Designing a nanobody against the electron transport complex of Megasphaera elsdenii

Our target, from the electron transport complex of Megasphaera elsdenii, is: MTGKVAEATEPKYAHIKCRGGNGIAKLAYEYKGIHDCAAAKIVQQGPKFCKFGCLGFGNCTRACPFGAMSMGENGLPVVNKTLCTGCGKCASVCPNHVIELLPVSAKVSISCSSKDFGAPAMKNCKALCLGCGSCMRNCSHQEEGAIKIIDHLAVVNQDICHNCDNATCLTKCPTGAINEMIKGSFKKEENVG

Our starting nanobody, numbered sequentially along the chain, is: QVQLQESGGGLVQPGGSLRLSCSASGSSFEYLPMGWYRQALGKQRELVANINILGSTYYIDSVKGRFTISRDNAKNMVYLQMNSLKPEDTAVYFCNALALDLNGDPSVEEYWGQGTQVTVSS

In silico complex, binder last:
């Protein structure tokens, strides 16, 4: 009856799963409608050829009650991890669902939401995850299943990757879609002397 | 099939500079991630720098600030500008490419050049 004490969980922040900003994600047409992600999505699922990525009109930034998000010059949201509380409001208003909550300790993750594949997908966005499996096959924790490919998209198991000291996956991603979340997380420690 | 050909190696004094070049053929270069690796005598091949298809670069700490990787998609070339060379930079330098096969299930195949010797005499 009085189950009111919640267990503490690791703090989280909003991670943007799209790097297909201005000049990177190819446009199918010039959008001239209302600068709102939901409105843009109604018109042919948005102006980018990629139908999975950020629509670029900042619904998430306007929804954030803590001022933790702003639109970057490349047309994608930028999150201030210091101000972000992990409340999830931005994720709830994103019509393409490109925002996930990551633990603040996450060292690597995927910055793409595309489930598309093939050569046309790559020509439409040079930043996408192609589901090629290079990161998975070169992962130092491959036997534990740290990275899997699901629906042409790399999925990172943060419980396993939390313990990683050598992220070989980062150097083998053709597009950089799998990338470092905390700068310097994998520096060689013995020679910092 | 991707074919890589390095050039620009040689003998140089400490503090000197060299510019390595690598030409790539047999694939659409603008979709070809490129890198430079090196292998000193008796050691394992190690990454030096890479550049993805978006032009984002990575460098190992020992070369950061001294080496610059760049690409010219119009000429199908990747370059490694090596400044302030040290004797510990002596190695065979290899050009590397990650060729994407996008037909059916996506896959990646690594390709390597023949290598070019860089010797920094002390």
């Amino acid at each position: 009856m009085t189950g009111k004490v919640a267990e503490a969980t690791e703090p989280k922040y909003a991670h943007i799963k799209c790097r297909g900003g201005n000049g990177i994600a190819k446009l199918a047409y010039e959008y001239k409608g209302i600068h709102d992600c939901a409105a843009a999505k109604i018109v042919q699922q948005g102006p980018k050829f990629c139908k999975f990525g950020c629509l670029g009109f900042g619904n998430c930034t306007r929804a954030c009650p803590f001022g933790a998000m702003s639109m970057g010059e490349n047309g994608l949201p930028v999150v201030n991890k210091t101000l972000c509380t992990g409340c999830g409001k931005c994720a709830s208003v994103c019509p393409n669902h490109v925002i996930e909550l990551l633990p603040v300790s996450a060292k690597v993750s995927i910055s793409c939401s595309s489930k598309d594949f093939g050569a046309p997908a790559m020509k439409n966005c040079k930043a996408l995850c192609l589901g090629c499996g290079s990161c998975m096959r070169n992962c130092s924790h491959q036997e534990e299943g740290a990275i899997k490919i699901i629906d042409h998209l790399a999925v990172v198991n943060q419980d396993i990757c939390h313990n990683c000291d050598n992220a070989t996956c980062l150097t083998k991603c053709p597009t950089g879609a799998i990338n470092e979340m905390i700068k310097g997380s994998f520096k060689k420690e013995e020679n910092v002397g | 099939q991707v074919q890589l050909q390095e050039s620009g190696g040689g003998l140089v004094q400490p503090g000197g500079s060299l510019r390595l070049s690598c030409s790539a053929s047999g694939s659409s270069f603008e979709y070809l991630p490129m890198g430079w690796y090196r292998q000193a005598l008796g050691k394992q091949r190690e990454l030096v720098a890479n550049i993805n298809i978006l032009g984002s670069t990575y460098y190992i700490d020992s070369v950061k600030g001294r080496f610059t990787i760049s690409r010219d998609n119009a000429k199908n070339m990747v370059y490694l500008q090596m400044n302030s060379l040290k004797p510990e930079d002596t190695a065979v330098y290899f050009c590397n490419a990650l060729a994407l096969d996008l037909n059916g299930d996506p896959s990646v195949e690594e390709y390597w050049g023949q290598g070019t010797q860089v010797t920094v005499s002390s």

Every structure and binding effect we discuss is computed rather than measured.

We begin with L102I/V108P, in the binder's CDR3. Leu102 rests against the target's Gly118, Ala119, Met122 and Leu130, and Val108 against its Cys132. Relative to the starting sequence, our first parent, the pair makes the predicted interaction much weaker. No reliable pose emerges. Either swap could distort the loop, and we cannot separate them.

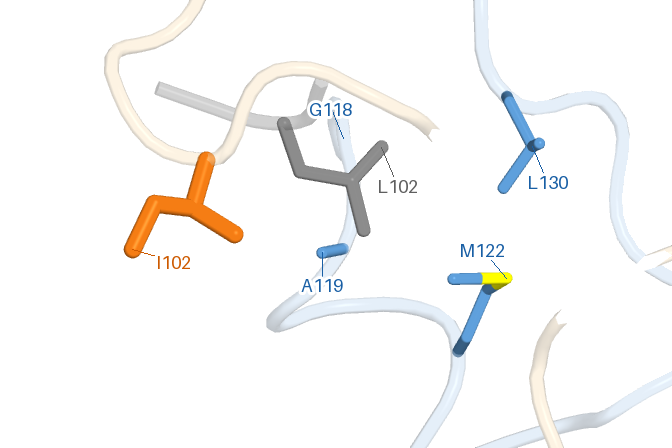
L102I beside the target's Gly118, Ala119, Met122 and Leu130, with the old side chain gray, the new one orange and target residues blue. Throughout, dashed lines are the polar contacts of just the one model drawn; the text follows the consensus of the predictions, so the two can differ.

Next is Y31K, in CDR1, where the tyrosine lies against the target's Met122 and Lys126. Here predicted binding worsens, and the pose becomes uncertain. A positive charge beside the target's Lys126 may be unwelcome.

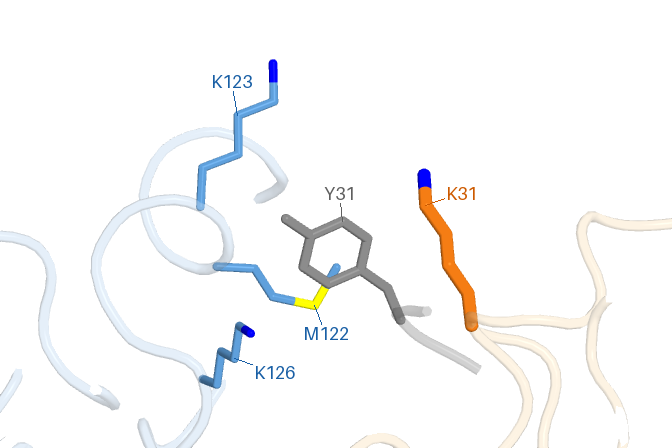
Y31K with the target's Met122, Lys123 and Lys126.

In CDR2, I53P replaces an isoleucine touching the target's Lys126 and Thr175. With this swap, the binder is expected to fall far short of the parent sequence. It finds no convincing pose, perhaps because proline both restricts the backbone and offers less packing surface.

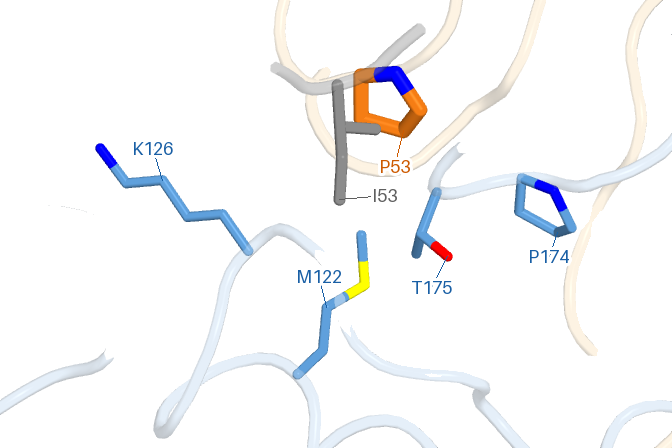
I53P with the target's Met122, Lys126, Pro174 and Thr175.

Y31E returns to the tyrosine beside the target's Met122 and Lys126. The modelled interaction is neither stronger nor weaker, so we keep the parent sequence. Glutamate still touches Met122, without forming a salt bridge. The ring seems dispensable, which suggests that lysine's trouble was its charge.

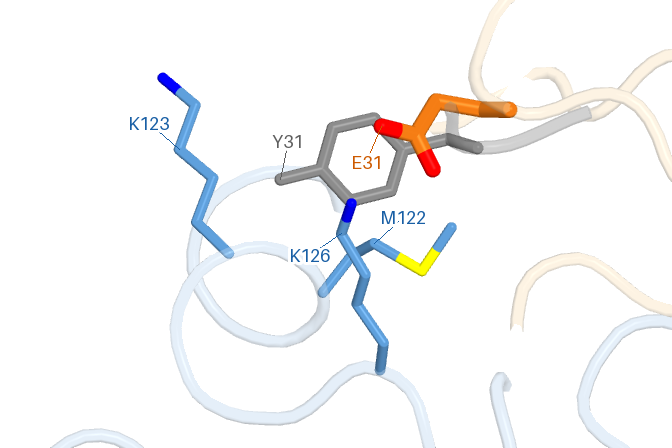
Y31E with the target's Met122, Lys123 and Lys126.

Now consider L54D, at a CDR2 leucine that meets the target's Lys126 and Ala127. The computed consequence is poorer binding. Aspartate forms a salt bridge with the target's Arg19 and touches Ile24 and Lys126, but the binder's Tyr31 leaves Lys126, and its Asn50 loses a hydrogen bond to the target's Thr171 backbone. The bridge probably cannot repay those losses and the cost of a charge in a partly greasy spot.

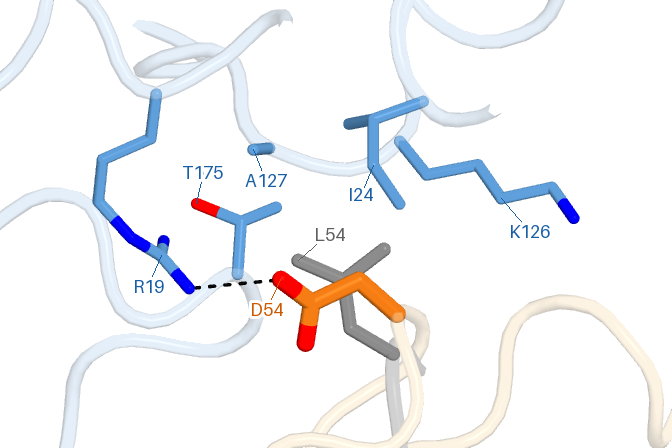
L54D with the target's Arg19, Ile24, Lys126, Ala127 and Thr175.

L102V, on its own, shortens the leucine lying across the target's Gly118, Ala119, Met122 and Leu130. As long as it is included, the binder is predicted to underperform the parent sequence. Valine reaches only Gly118 and Ala119, and the binder's Tyr31 slips off Lys126. In this setting, the lost packing plausibly matters.

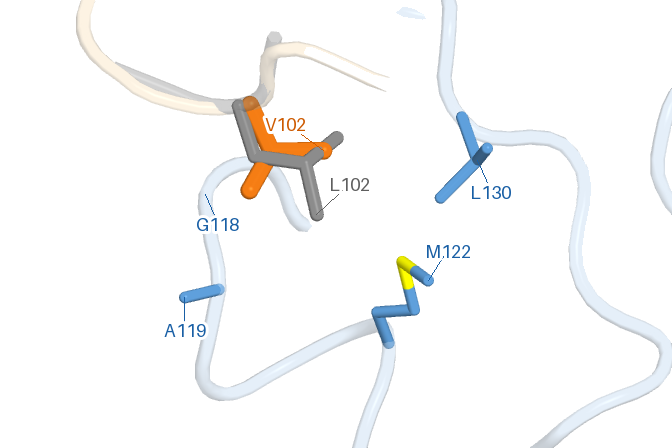
L102V with the target's Gly118, Ala119, Met122 and Leu130.

L54M revisits the leucine against the target's Lys126 and Ala127. It makes the predicted interaction stronger, and this design becomes the parent sequence. Methionine keeps those neighbors and adds Ile24 and Thr175. Elsewhere, the binder's Tyr58 meets the target's Leu170, and its Asp61 meets Lys187. A long, flexible, nonpolar side chain seems to fill this spot better than leucine or aspartate.

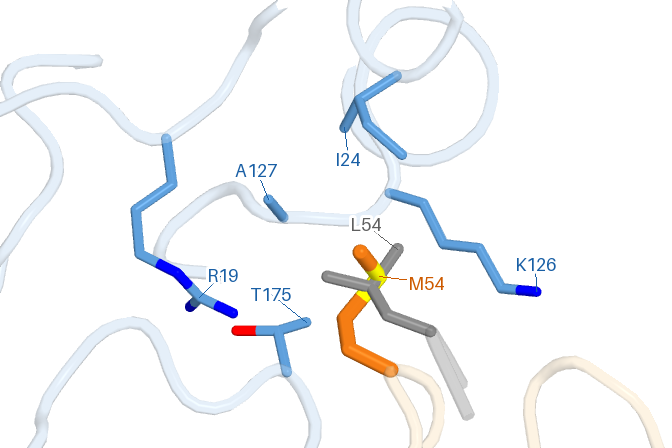
L54M with the target's Arg19, Ile24, Lys126, Ala127 and Thr175.

S56R changes a CDR2 serine that has no lasting contact with the target. In the model, binding worsens. Arginine hydrogen bonds to the target's Asn179 but sits close to its Arg19, while the binder's Met54 loses Ala127. Repulsion between the arginines is a likely cost in this pose.

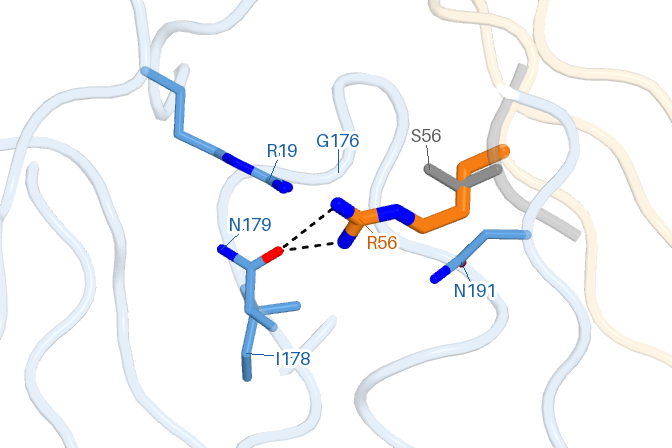
S56R with the target's Arg19, Gly176, Ile178, Asn179 and Asn191.

Take S56R/L102F. Ser56 is free of the target, and Leu102 in this parent touches Gly118, Ala119 and Met122. With both swaps, the binder is expected to trail the parent sequence. Phenylalanine extends the contact to the target's Leu130, but Arg56 again approaches Arg19 and Met54 again loses Ala127. Whatever the ring contributes, it does not rescue the pair.

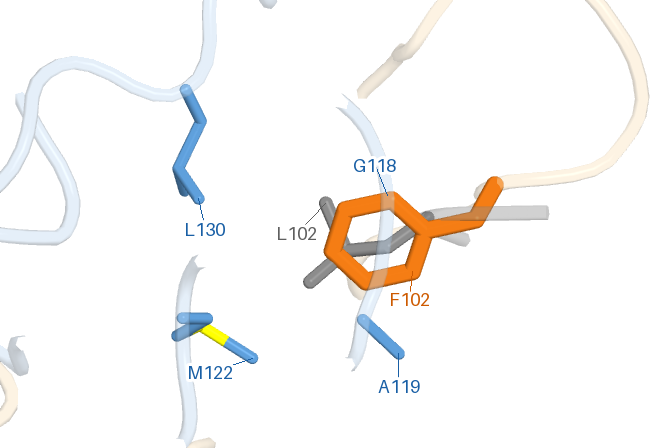
L102F with the target's Gly118, Ala119, Met122 and Leu130.

N52P/L102I alters a CDR2 asparagine touching the target's Thr175, along with the leucine on its Gly118, Ala119 and Met122. The computed interaction is weaker. Proline shifts to Gly176, and isoleucine keeps leucine's partners. The binder even gains a salt bridge from Glu30 to Lys126, packing from Ile53 to Pro174 and a hydrogen bond from the Met54 backbone to Arg19. These contacts do not explain the decline.

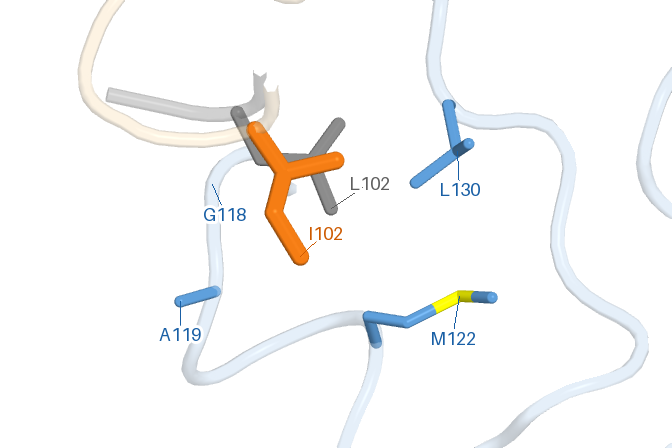
L102I with the target's Gly118, Ala119, Met122 and Leu130.

E30G removes a CDR1 side chain that only grazes the target's Lys126. Predicted binding suffers. Glycine makes no lasting contact, the binder's Ile53 leaves Lys126, and its Tyr58 leaves Leu170 and Phe186, although Pro106 gains Leu130 and Val108 gains Ser134. A looser loop, or the loss of a charge complementary to Lys126, may let the binder shift.

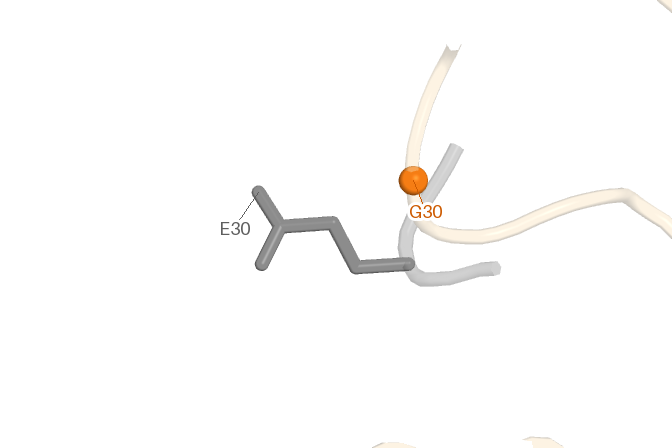
E30G, with the old binder laid onto the new pose and no target residue near enough to draw.

S56R/S107D changes serines in CDR2 and CDR3, neither in steady contact with the target. Carrying both, the binder is predicted to underperform the parent sequence. Asp107 finds no partner, Arg56 lies near the target's Arg19, and Met54 loses Ala127. The resemblance to S56R alone points toward the same repulsion.

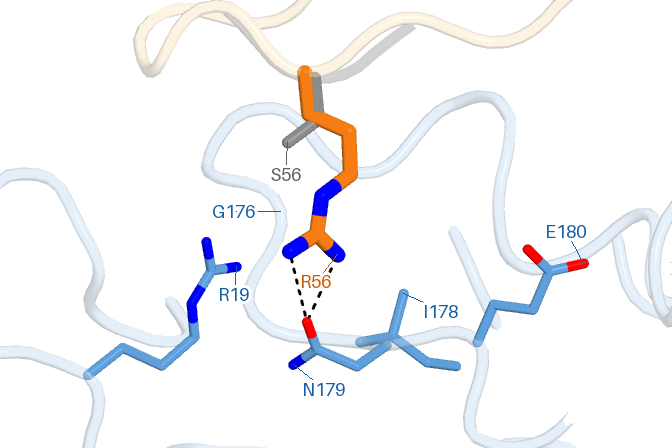
S56R with the target's Arg19, Gly176, Ile178, Asn179 and Glu180.

In Y31R/P106R, we replace the tyrosine on the target's Met122 and a CDR3 proline on its Gly131 and Cys132. Together they make the modelled interaction far weaker, leaving no dependable pose. Arginine at 31 could repeat lysine's problem, and losing the proline could loosen CDR3, but we cannot apportion the blame.

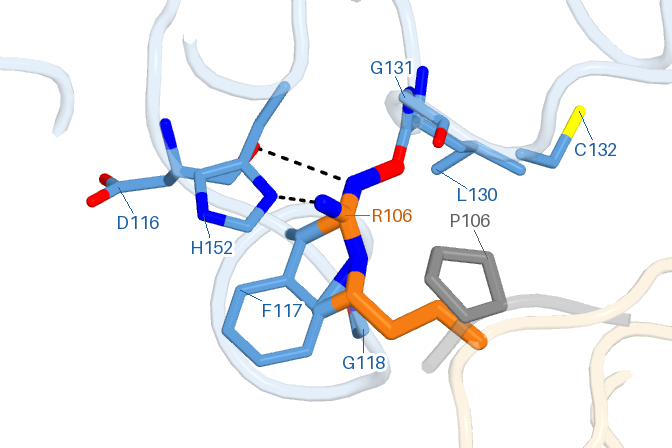
P106R with the target's Asp116, Phe117, Gly118, Leu130, Gly131, Cys132 and His152.

I53Y changes the isoleucine that touches the target's Lys126 and Thr175 and shares a backbone-to-backbone hydrogen bond with its Pro174. Computed binding drops sharply, and no pose can be trusted. Tyrosine may simply be too bulky. Taken with proline, it suggests a site that is particular about shape.

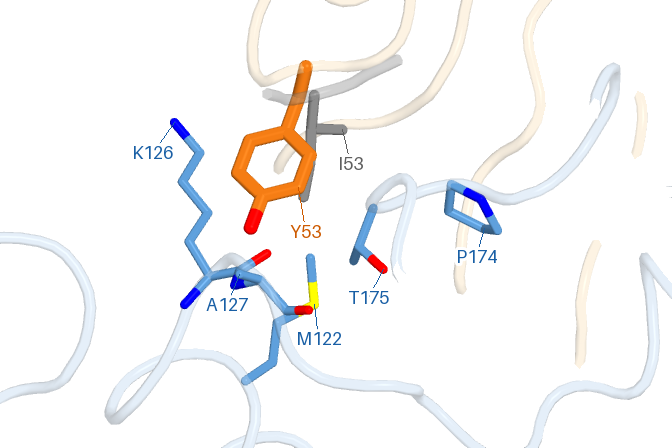
I53Y laid onto the earlier design's pose, with the target's Met122, Lys126, Ala127, Pro174 and Thr175.

P33S swaps a CDR1 proline that sits against the target's Pro174. With it, the binder is expected to outbind the parent sequence by a wide margin, so we carry it forward. Serine still touches Pro174. The binder's Ile53 trades Lys126 for Met122 and Pro174, and its Leu100 gains Cys132, while Asn50 loses its hydrogen bond to Thr171 and Tyr58 loses Leu170. Perhaps a small, less rigid residue lets the loops settle around Pro174, though the contacts alone hardly explain so large a gain.

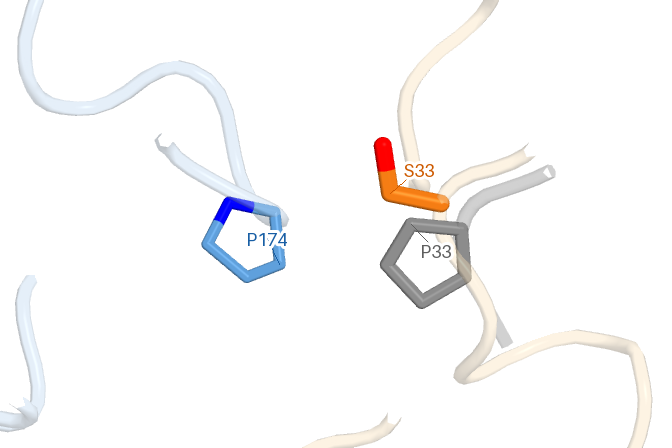
P33S with the target's Pro174.

Now we try S56R/L102T, with Ser56 still free of the target and Leu102 on its Gly118, Ala119 and Met122. The predicted interaction is stronger, and both swaps join the parent sequence. This time Arg56 forms a salt bridge with the target's Glu180, and threonine touches just Gly118 and Ala119. The binder's Leu47 gains Phe186, Tyr58 regains Leu170, and Ile53 returns from Met122 to Lys126. Ser33 may have repositioned the binder so that arginine finds an opposite charge, but neither swap is tested alone in this background.

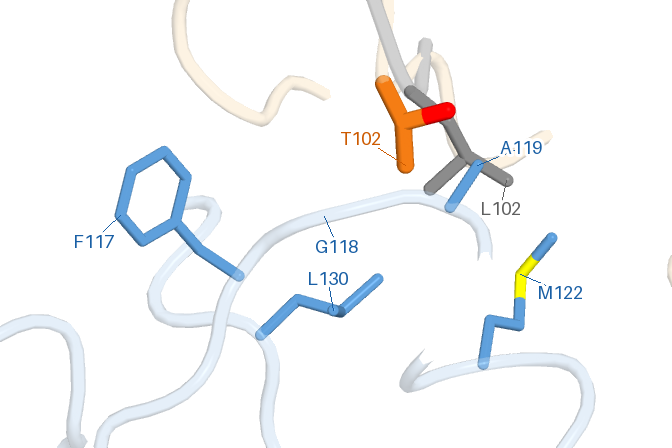
L102T with the target's Phe117, Gly118, Ala119, Met122 and Leu130.

T102V exchanges a hydroxyl for a methyl on the threonine touching the target's Gly118 and Ala119. Predicted binding holds, and the parent sequence stays. Valine keeps the same neighbors, so the hydroxyl seems unimportant. Since valine fared worse than leucine earlier, the size that suits this position may depend on the rest of the binder.

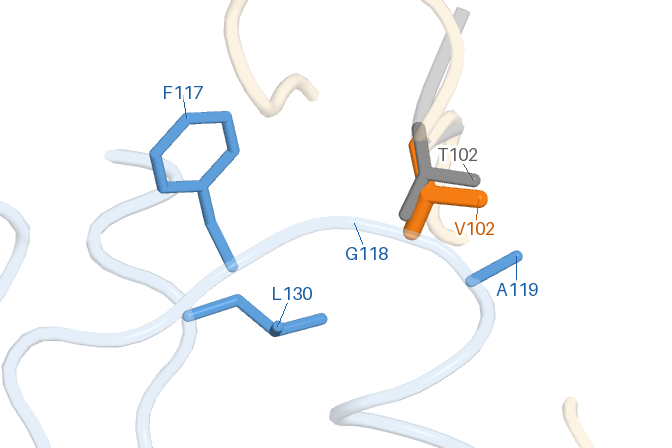
T102V with the target's Phe117, Gly118, Ala119 and Leu130.

The best design overall carries P33S/L54M/S56R/L102T. It has a confidently modelled interface and is predicted to bind far better than our starting nanobody.

Its sequence is: QVQLQESGGGLVQPGGSLRLSCSASGSSFEYLSMGWYRQALGKQRELVANINIMGRTYYIDSVKGRFTISRDNAKNMVYLQMNSLKPEDTAVYFCNALALDTNGDPSVEEYWGQGTQVTVSS

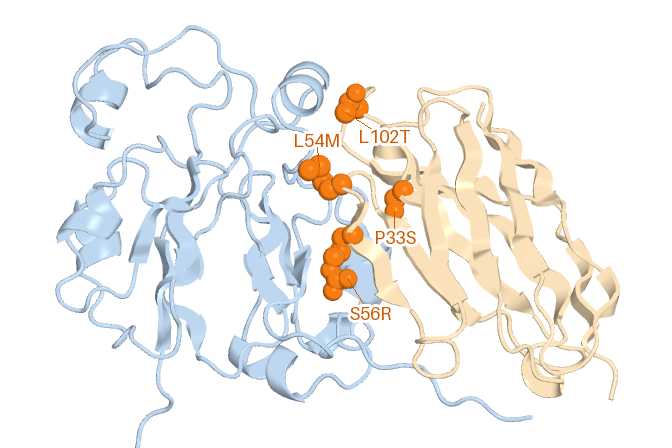
The whole final complex, with the target pale blue, the binder pale orange and side chains that differ from the start as orange spheres.

So what does this target want? The predictions favor close packing around its Pro174, supplied by a small serine at binder position 33, isoleucine at 53, Leu100 and Val108. They favor a flexible, nonpolar methionine at 54, against the target's Ile24, Lys126 and Ala127. Arginine at 56 is favored only alongside Ser33 and a short residue at 102, where it reaches the target's Glu180. In that setting, threonine and valine serve equally at 102.

Other binder residues support the modelled interface without having been tested individually. Tyr37, Leu98 and Glu110 hold the target's Lys172 through a hydrogen bond, packing and a salt bridge, respectively. Leu47 and Tyr58 cover its Thr171 and Phe186, and Pro106 lies on its Phe117, Leu130 and Cys132.

The predictions argue against a positive charge at binder position 31, where tyrosine or glutamate will do, and against glycine at 30, proline or tyrosine at 53, aspartate at 54, and any pose that leaves an arginine at 56 beside the target's Arg19.